The target is a Barstar (barnase inhibitor) domain-containing protein from Actinomycetes.

Target sequence: MSYDLAVWEGQRPTDNRSAGRVFEDLYDRFLDDDDAVHPPTERISAFVGALLNRWRDATEDVEEASPWAAGPLICGAGGPLVYLPLRWDRAEEASAYVADLADSMGLVCFDVQENGLRP

Starting antibody Fv, numbered sequentially along each chain: VH: EVQLVQSGAEVKKPGASVKVSCKASGYNFFASSMHWVRQAPGQGLEWIGGIILVSNERYYRRKFQGRVTMTADTSTSTVYMELSSLRSEDTAVYYCARGKFDYKRNITAIDYWGQGTLVTVSS VL: DVQVTQSPSSLSASVGDRVTITCRSSQSLLDSYGDNPLSWYLHKPGKAPQLLIYDASNRASGVPDRFSGSGSGTDFTLTISSLQPEDFATYYCLQYYEPPFTFGQGTKVEIK

Backbone model:
């Protein structure tokens, strides 16, 4: 089981319900699209790169020191969205870091487990 | 378009192992699940197990627990099923099949299937 | 484990006939989202199975209107309103409410 976050480029939703609807729309359009593969935007790519500077990608994490449940992390990105599965036993620390980094880069962070914006 | 292309037919002796590959294309492999289903001659469809790529979680039917291993290589969008200690009753067509990942319930309906791989176990 | 049982195990029908196949679950499949994770497949020898219906009643993309699914809880039905030559096949239901996923034993629809 993983603790899942979503981070996206765009206008911050006004409340958790509207955030959930934006998330579902972005997911359906960019990750769940059987007609096309959507490369990530430059900002989402930069965000993933910054996360990997803090913790190695799951594919390179021989010692299991990274909080990523699966990798490469960039494979969870499409267009303006990245879906980030965290190892459950690392979720408290890692989710806080991801949310803070997303905020500092002007991105929206959504907690899929709690169905709400972070922060 | 979604495609699942499986490795070719295998002939094995009892006690051996087989590893069948399933290469996916045309969709986001990470945001999916992959399942293995077999059909022995004259029998119905039997679910063997599956892998949720997002979380790396694996589920095996109890009768296969200890004999089956499912692995994925996300860099090549390929899933593998290895079945060990083969018996004649393992002779079957083995299918890989995709499910979409539902972030609310994790597992959804199997919707796209590979072409099947015949595995024959005979002395 | 959840078990599903199909009825009948086989039937003979003519082109144009209305065909009904049932699938009964050993426990309710109605989930907390109000969906019933039960799907129906068509399977012909030498070909991969084909998804017809998911979540009990939703027709998969590209599946003709003559196929419909209904039911909730423990009792589910696949209906073919007017059987066509390409519909002679074996049909399976599958529950994906919880692992292990389980197929019905199949219903073979044969030409009369």
């Amino acid at each position: 089981m993983s603790y899942d976050l979503a981070v996206w480029e765009g206008q911050r939703p006004t409340d958790n319900r509207s955030a959930g609807r934006v998330f579902e729309d972005l997911y359906d359009r960019f990750l769940d699209d059987d007609d096309a593969v959507h490369p990530p935007t430059e900002r989402i790519s930069a965000f993933v790169g910054a996360l990997l500077n803090r913790w190695r990608d799951a594919t390179e994490d021989v010692e299991e020191a990274s909080p990523w449940a699966a990798g490469p992390l960039i494979c969870g990105a499409g267009g303006p969205l990245v879906y980030l599965p965290l190892r459950w036993d690392r979720a408290e620390e890692a989710s806080a870091y991801v949310a803070d980094l997303a905020d500092s880069m002007g991105l929206v962070c959504f907690d899929v487990q709690e169905n709400g914006l972070r922060p | 378009e979604v495609q699942l292309v499986q490795s070719g037919a295998e002939v094995k002796k009892p006690g051996a192992s087989v590893k069948v590959s399933c290469k996916a294309s045309g969709y986001n492999f990470f945001a999916s699940s992959m399942h293995w289903v077999r059909q022995a001659p004259g029998q119905g469809l039997e679910w063997i197990g599956g892998i949720i790529l997002v979380s790396n979680e694996r589920y095996y039917r109890r009768k296969f627990q200890g004999r089956v291993t499912m692995t994925a290589d996300t860099s090549t969008s390929t899933v593998y099923m290895e079945l060990s200690s083969l018996r004649s009753e393992d002779t079957a067509v083995y299918y890989c099949a995709r499910g979409k990942f539902d972030y609310k319930r994790n597992i959804t309906a199997i919707d796209y299937w590979g072409q099947g791989t015949l595995v024959t176990v005979s002395s | 484990d959840v078990q599903v049982t199909q009825s009948p195990s086989s039937l003979s029908a003519s082109v144009g006939d209305r065909v009904t196949i049932t699938c009964r679950s050993s426990q309710s499949l109605l989930d907390s989202y109000g969906d019933n994770p039960l799907s129906w497949y068509l399977h012909k020898p030498g070909k991969a199975p084909q998804l017809l219906i998911y979540d009990a009643s939703n027709r998969a993309s590209g599946v003709p209107d003559r196929f419909s699914g209904s039911g909730s809880g423990t009792d589910f039905t696949l209906t073919i309103s007017s059987l066509q030559p390409e519909d002679f096949a074996t049909y399976y239901c599958l529950q994906y409410y919880e692992p292990p996923f389980t197929f019905g034993q199949g219903t073979k629809v044969e030409i009369k």

All structures and binding outcomes described here are computed from models of the complex, and none is measured.

Mutating heavy-chain leucine 53 to lysine probably leaves the antibody binding the target far less tightly. Leu53, in CDR-H2, only grazes target Ala70, and the mutant cannot be placed on the target with confidence. A charge may be poorly tolerated here, though there is no reliable structure to show why. The starting design remains the parent.

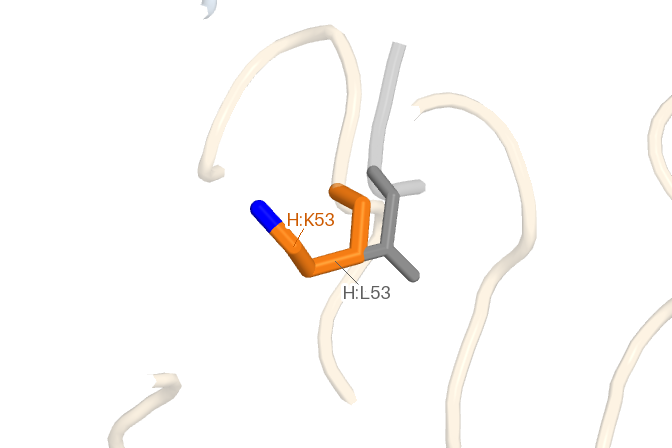
Heavy-chain leucine 53 to lysine is shown with the old side chain gray and the new one orange, and no target residue (otherwise blue) is near enough to draw. Dashes in these pictures mark polar contacts in a single prediction; the text goes by what most predictions agree on, which may be fewer bonds.

In simulations of the complex, the heavy-chain leucine 53 to phenylalanine mutant binds far more favorably than the parent. Like leucine, the ring only brushes target Ala70, so the contacts do not explain the gain. It may instead support the shape of the loop. This mutant becomes the parent.

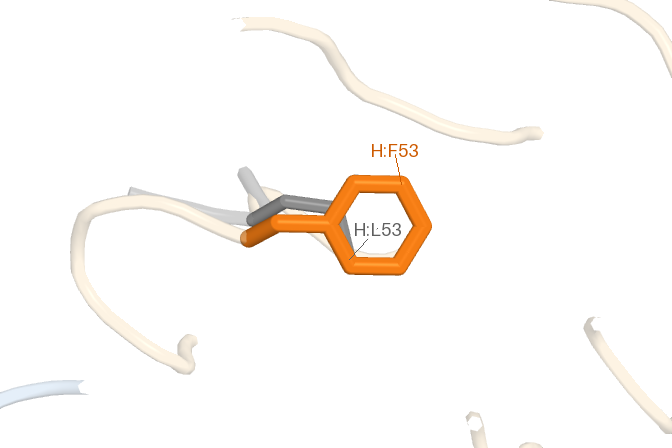
Heavy-chain leucine 53 to phenylalanine is shown with no target residue in drawing range.

With heavy-chain asparagine 106 mutated to arginine, the interface is predicted to become stronger. Asn106, in CDR-H3, has no lasting contact with the target, whereas the longer, positively charged arginine forms a salt bridge with target Asp4. This pairing plausibly accounts for the gain, and Arg106 is carried forward with Phe53.

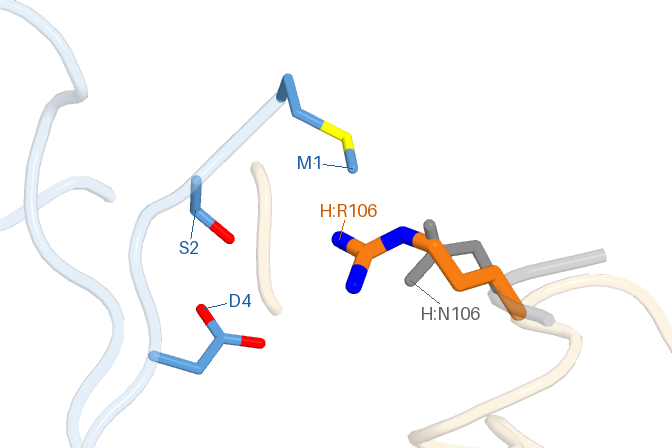
Heavy-chain asparagine 106 to arginine is shown beside target Met1, Ser2 and Asp4.

The antibody with heavy-chain phenylalanine 53 returned to leucine should bind less avidly than the parent. Both side chains again make only marginal contact with target Ala70. The preference for phenylalanine thus persists alongside heavy-chain Arg106, and Phe53 stays.

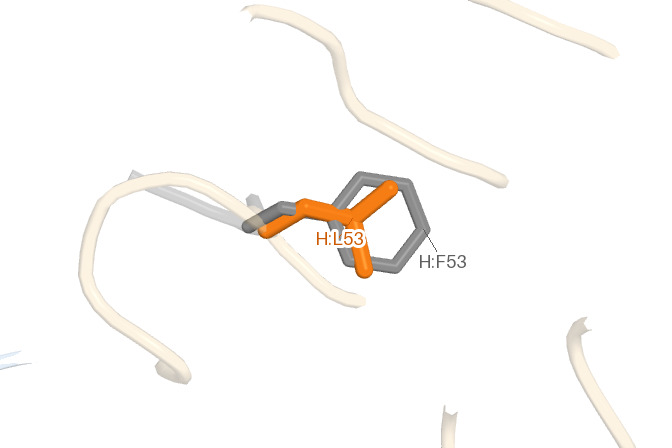
Heavy-chain phenylalanine 53 to leucine is shown with no target residue close enough to appear.

Changing heavy-chain asparagine 28 to lysine probably leaves binding about as tight. Asn28, in CDR-H1, rests against target Leu31 and hydrogen-bonds to the backbone of target Cys75. Lysine keeps both contacts and adds a bond to the backbone of target Ala77, perhaps offset by the cost of ordering a flexible side chain. The parent keeps Asn28.

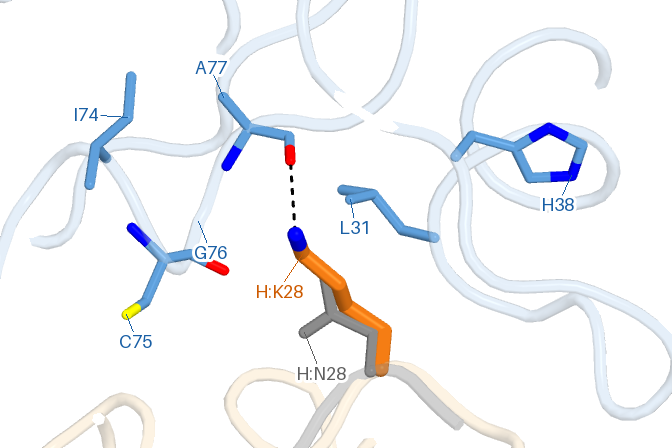
Heavy-chain asparagine 28 to lysine is shown among target residues including Leu31, Cys75 and Ala77.

In the modeled complex, the heavy-chain phenylalanine 30 to histidine mutant binds far less favorably than the parent. Phe30, in CDR-H1, lies against target Ala70, Cys75, Gly76 and Pro85, of which histidine retains only the first two. Heavy-chain Asn28 and Thr74 also lose their contacts with target Cys75. The smaller, more polar ring seems to fit this largely nonpolar patch poorly, and Phe30 is retained.

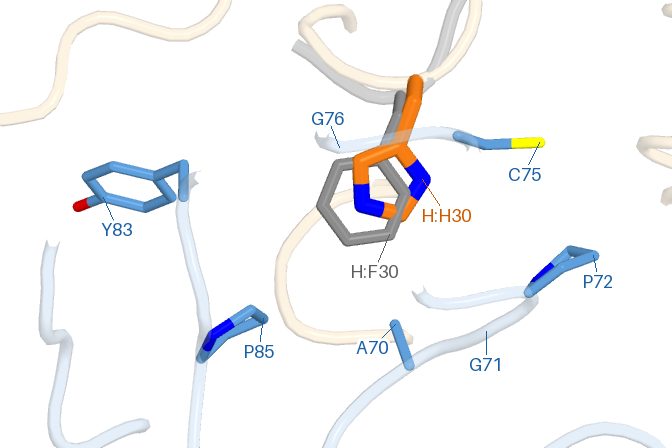
Heavy-chain phenylalanine 30 to histidine is shown among target residues including Ala70, Cys75, Gly76 and Pro85.

On mutation of heavy-chain alanine 31 to isoleucine, the interface is expected to strengthen. Ala31, in CDR-H1, scarcely reaches target Tyr27 and Leu31. Isoleucine sits against both and against target Tyr83, while heavy-chain Phe30 gains contact with target Gly71. The larger hydrophobic side chain appears to fill space that alanine leaves open, and Ile31 joins the parent.

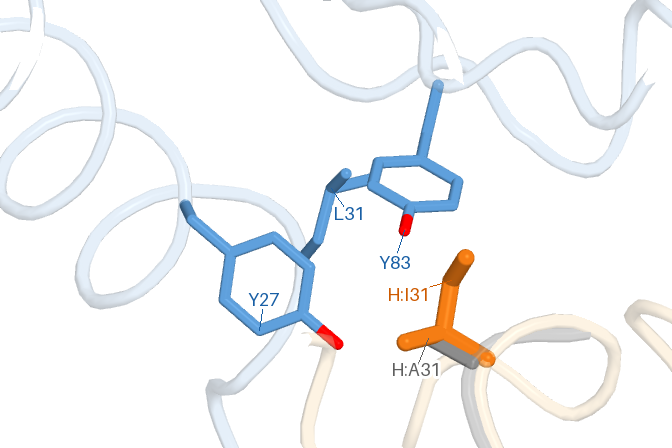
Heavy-chain alanine 31 to isoleucine is shown with target Tyr27, Leu31 and Tyr83.

The heavy-chain arginine 98 to glutamine mutant should bind less avidly than the parent. Arg98, at the base of CDR-H3, forms a salt bridge with target Asp34, in an acidic loop. Neutral glutamine makes no persistent target contact, and a new hydrogen bond from heavy-chain Tyr112 to that aspartate apparently cannot replace the charge pair. Arg98 is kept.

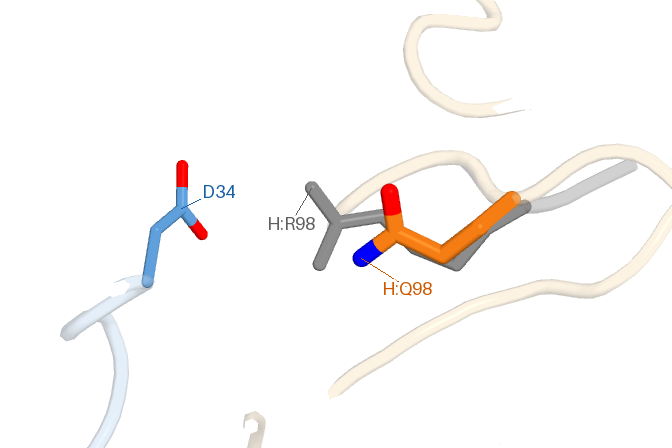
Heavy-chain arginine 98 to glutamine is shown beside target Asp34.

Mutating heavy-chain serine 55 to threonine is likely to leave the antibody binding about as tightly. Either residue at this CDR-H2 position only skims target Ser2 and Ala69, so the extra methyl group seems to add little. Heavy-chain Arg106 loses a contact it makes with target Met1 in the parent, without evident cost. The mutation is not adopted.

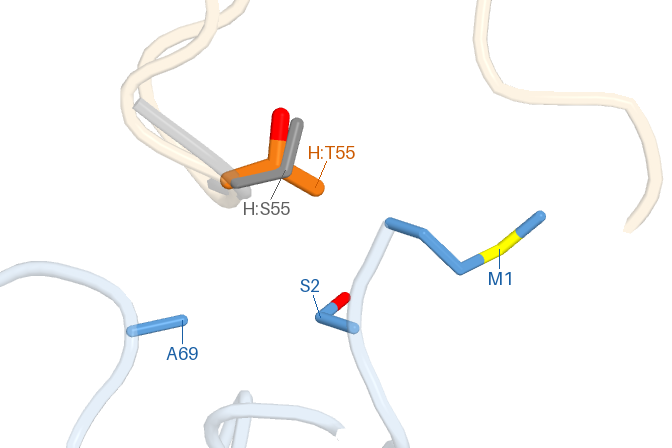
Heavy-chain serine 55 to threonine is shown with target Met1, Ser2 and Ala69.

In simulations, the heavy-chain tyrosine 103 to phenylalanine mutant binds about as favorably as the parent. Tyr103, in CDR-H3, nestles against target Phe23, Tyr27, Tyr83 and Val112. Phenylalanine preserves these contacts and adds target Glu24, although heavy-chain Arg106 parts from target Met1. The hydroxyl therefore appears dispensable, but the parent keeps tyrosine.

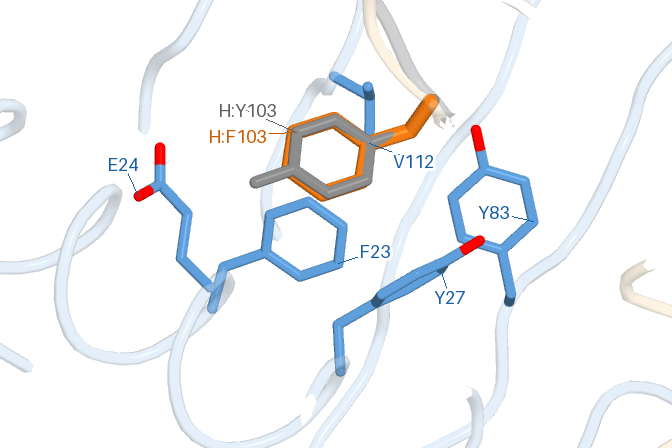
Heavy-chain tyrosine 103 to phenylalanine is shown with target Phe23, Glu24, Tyr27, Tyr83 and Val112.

With heavy-chain arginine 106 changed to tyrosine, the predicted interface becomes neither stronger nor weaker. In the current parent, Arg106 touches target Met1, hydrogen-bonds to Ser2 and pairs with Asp4. Tyrosine keeps the Met1 contact and hydrogen-bonds to Asp4 and to both the side chain and backbone of Ser2, while heavy-chain Ser55 also meets target Met1. These interactions seem to compensate for the salt bridge. Arg106 stays.

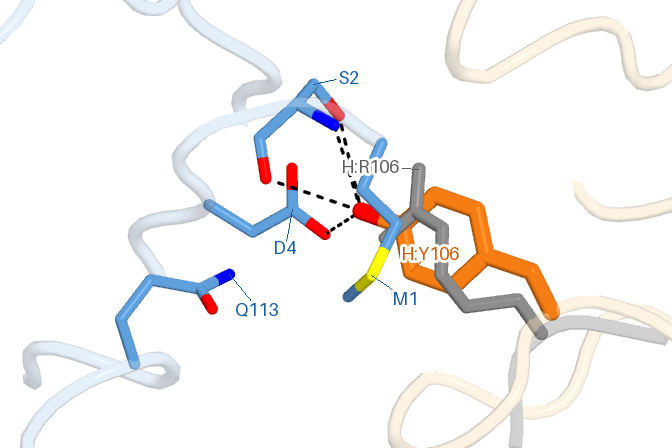
Heavy-chain arginine 106 to tyrosine is shown with target Met1, Ser2, Asp4 and Gln113.

The antibody with heavy-chain tyrosine 103 mutated to glutamate should bind less avidly than the parent. Glutamate still meets target Phe23, Tyr83 and Val112, but loses Tyr27 and brings a negative charge near Glu24. Heavy-chain Arg106 also loses contact with target Met1. Repulsion and the removal of the ring are likely causes, and the mutant is set aside.

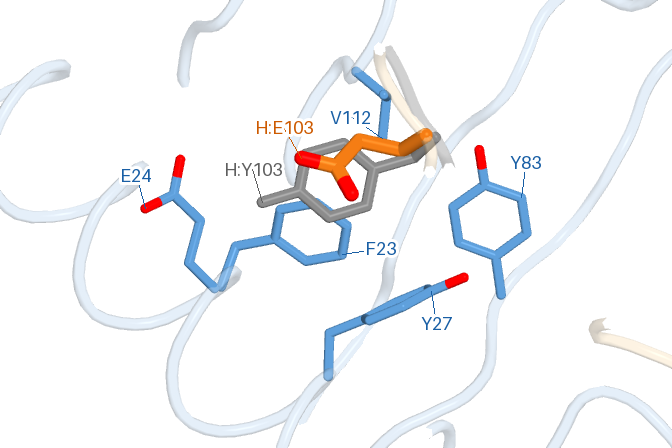
Heavy-chain tyrosine 103 to glutamate is shown with target Phe23, Glu24, Tyr27, Tyr83 and Val112.

Changing heavy-chain phenylalanine 53 to histidine probably leaves binding about as tight. Both rings make only glancing contact with target Ala70. Since leucine and lysine fare worse, a flat aromatic ring may be what matters, for reasons the contacts do not reveal. The parent retains Phe53.

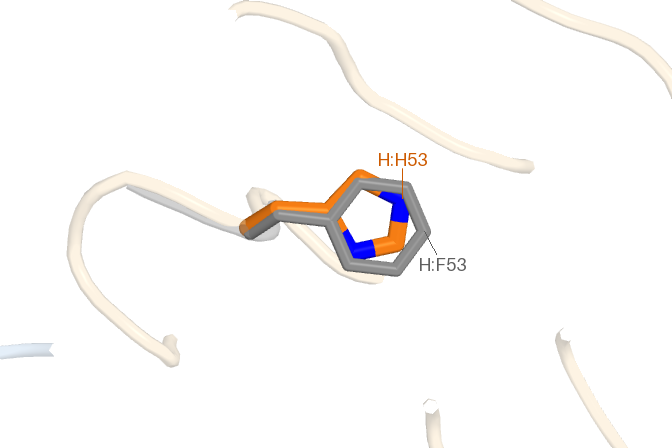
Heavy-chain phenylalanine 53 to histidine is shown with no target residue near enough to draw.

As modeled, the heavy-chain lysine 104 to arginine mutant binds about as favorably as the parent. Lys104, in CDR-H3, just reaches target Glu24, while arginine holds no stable contact, and heavy-chain Arg106 again separates from target Met1. Neither side chain at position 104 seems to contribute much directly, and the parent is unchanged.

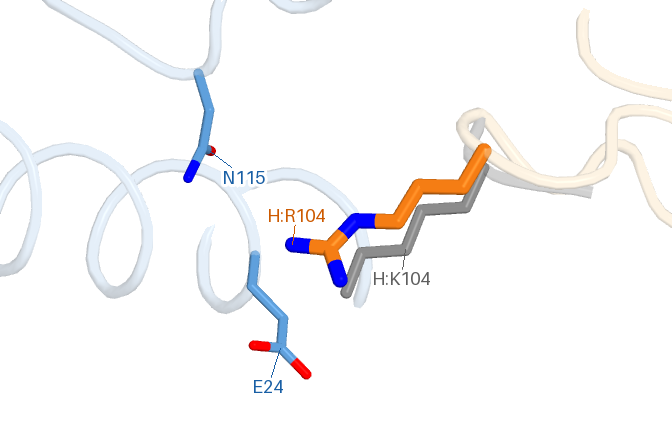
Heavy-chain lysine 104 to arginine is shown with target Glu24 and Asn115.

On mutation of heavy-chain tyrosine 103 to histidine, the interface is expected neither to strengthen nor to weaken. Histidine maintains the contacts with target Phe23, Tyr27, Tyr83 and Val112, and also touches and hydrogen-bonds to target Glu24. The new bond brings no clear gain, suggesting that ring packing matters most here. Tyr103 remains.

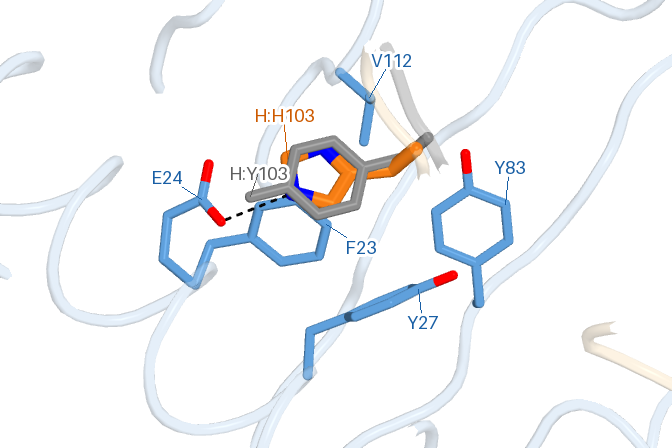
Heavy-chain tyrosine 103 to histidine is shown with target Phe23, Glu24, Tyr27, Tyr83 and Val112.

The heavy-chain asparagine 28 to tryptophan mutant should bind far less avidly than the parent. The antibody shifts on the target, and the hydrogen bond to the target backbone moves from Cys75 to Gly71. Tryptophan covers target Ala70, Cys75, Gly76 and Pro85, and heavy-chain Phe30 loses all of these but Ala70. Although heavy-chain Phe101 gains packing against target Tyr27, the bulky indole appears to displace Phe30 from a site that suits it. The mutation is rejected.

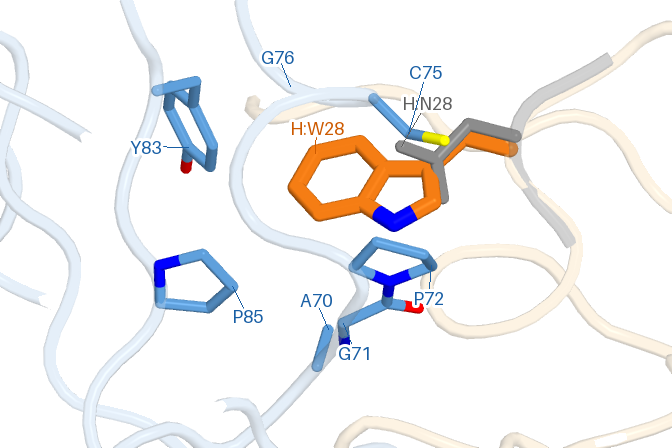
Heavy-chain asparagine 28 to tryptophan is shown with the parent laid onto the new pose, among target residues including Ala70, Gly71, Cys75, Gly76 and Pro85.

The best design overall carries three heavy-chain mutations: alanine 31 to isoleucine, leucine 53 to phenylalanine and asparagine 106 to arginine. It is predicted to bind far more favorably than the starting design, with a confidently modeled interface.

Its sequence is: VH: EVQLVQSGAEVKKPGASVKVSCKASGYNFFISSMHWVRQAPGQGLEWIGGIIFVSNERYYRRKFQGRVTMTADTSTSTVYMELSSLRSEDTAVYYCARGKFDYKRRITAIDYWGQGTLVTVSS VL: DVQVTQSPSSLSASVGDRVTITCRSSQSLLDSYGDNPLSWYLHKPGKAPQLLIYDASNRASGVPDRFSGSGSGTDFTLTISSLQPEDFATYYCLQYYEPPFTFGQGTKVEIK

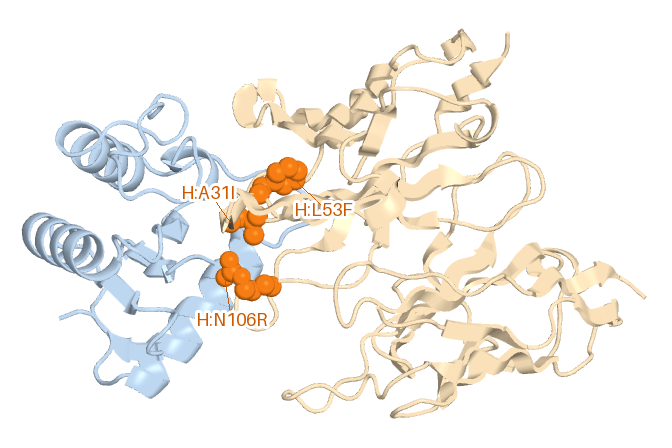
The whole final complex is shown with the target pale blue, the antibody pale orange and the side chains that differ from the start as orange spheres.

The predictions favor a heavy-chain interface that combines hydrophobic packing with complementary charges. Phe30 covers the target patch around Cys75 and Pro85, and Ile31 supplies nonpolar bulk against target Tyr27, Leu31 and Tyr83. Heavy-chain position 103 favors a ring, whether tyrosine, phenylalanine or histidine, and position 53 favors phenylalanine or histidine despite minimal contact. Heavy-chain Arg98 and Lys100 pair with the target's acidic loop at Asp32 and Asp34, although only Arg98 is tested by mutation. Heavy-chain position 106 benefits from a side chain that can reach and bond to target Asp4, as arginine and tyrosine do.

The heavy-chain changes that the models disfavor are lysine or leucine at position 53, histidine in place of Phe30, a residue as bulky as tryptophan at position 28, loss of the positive charge at position 98, and a negative charge at position 103 beside target Glu24.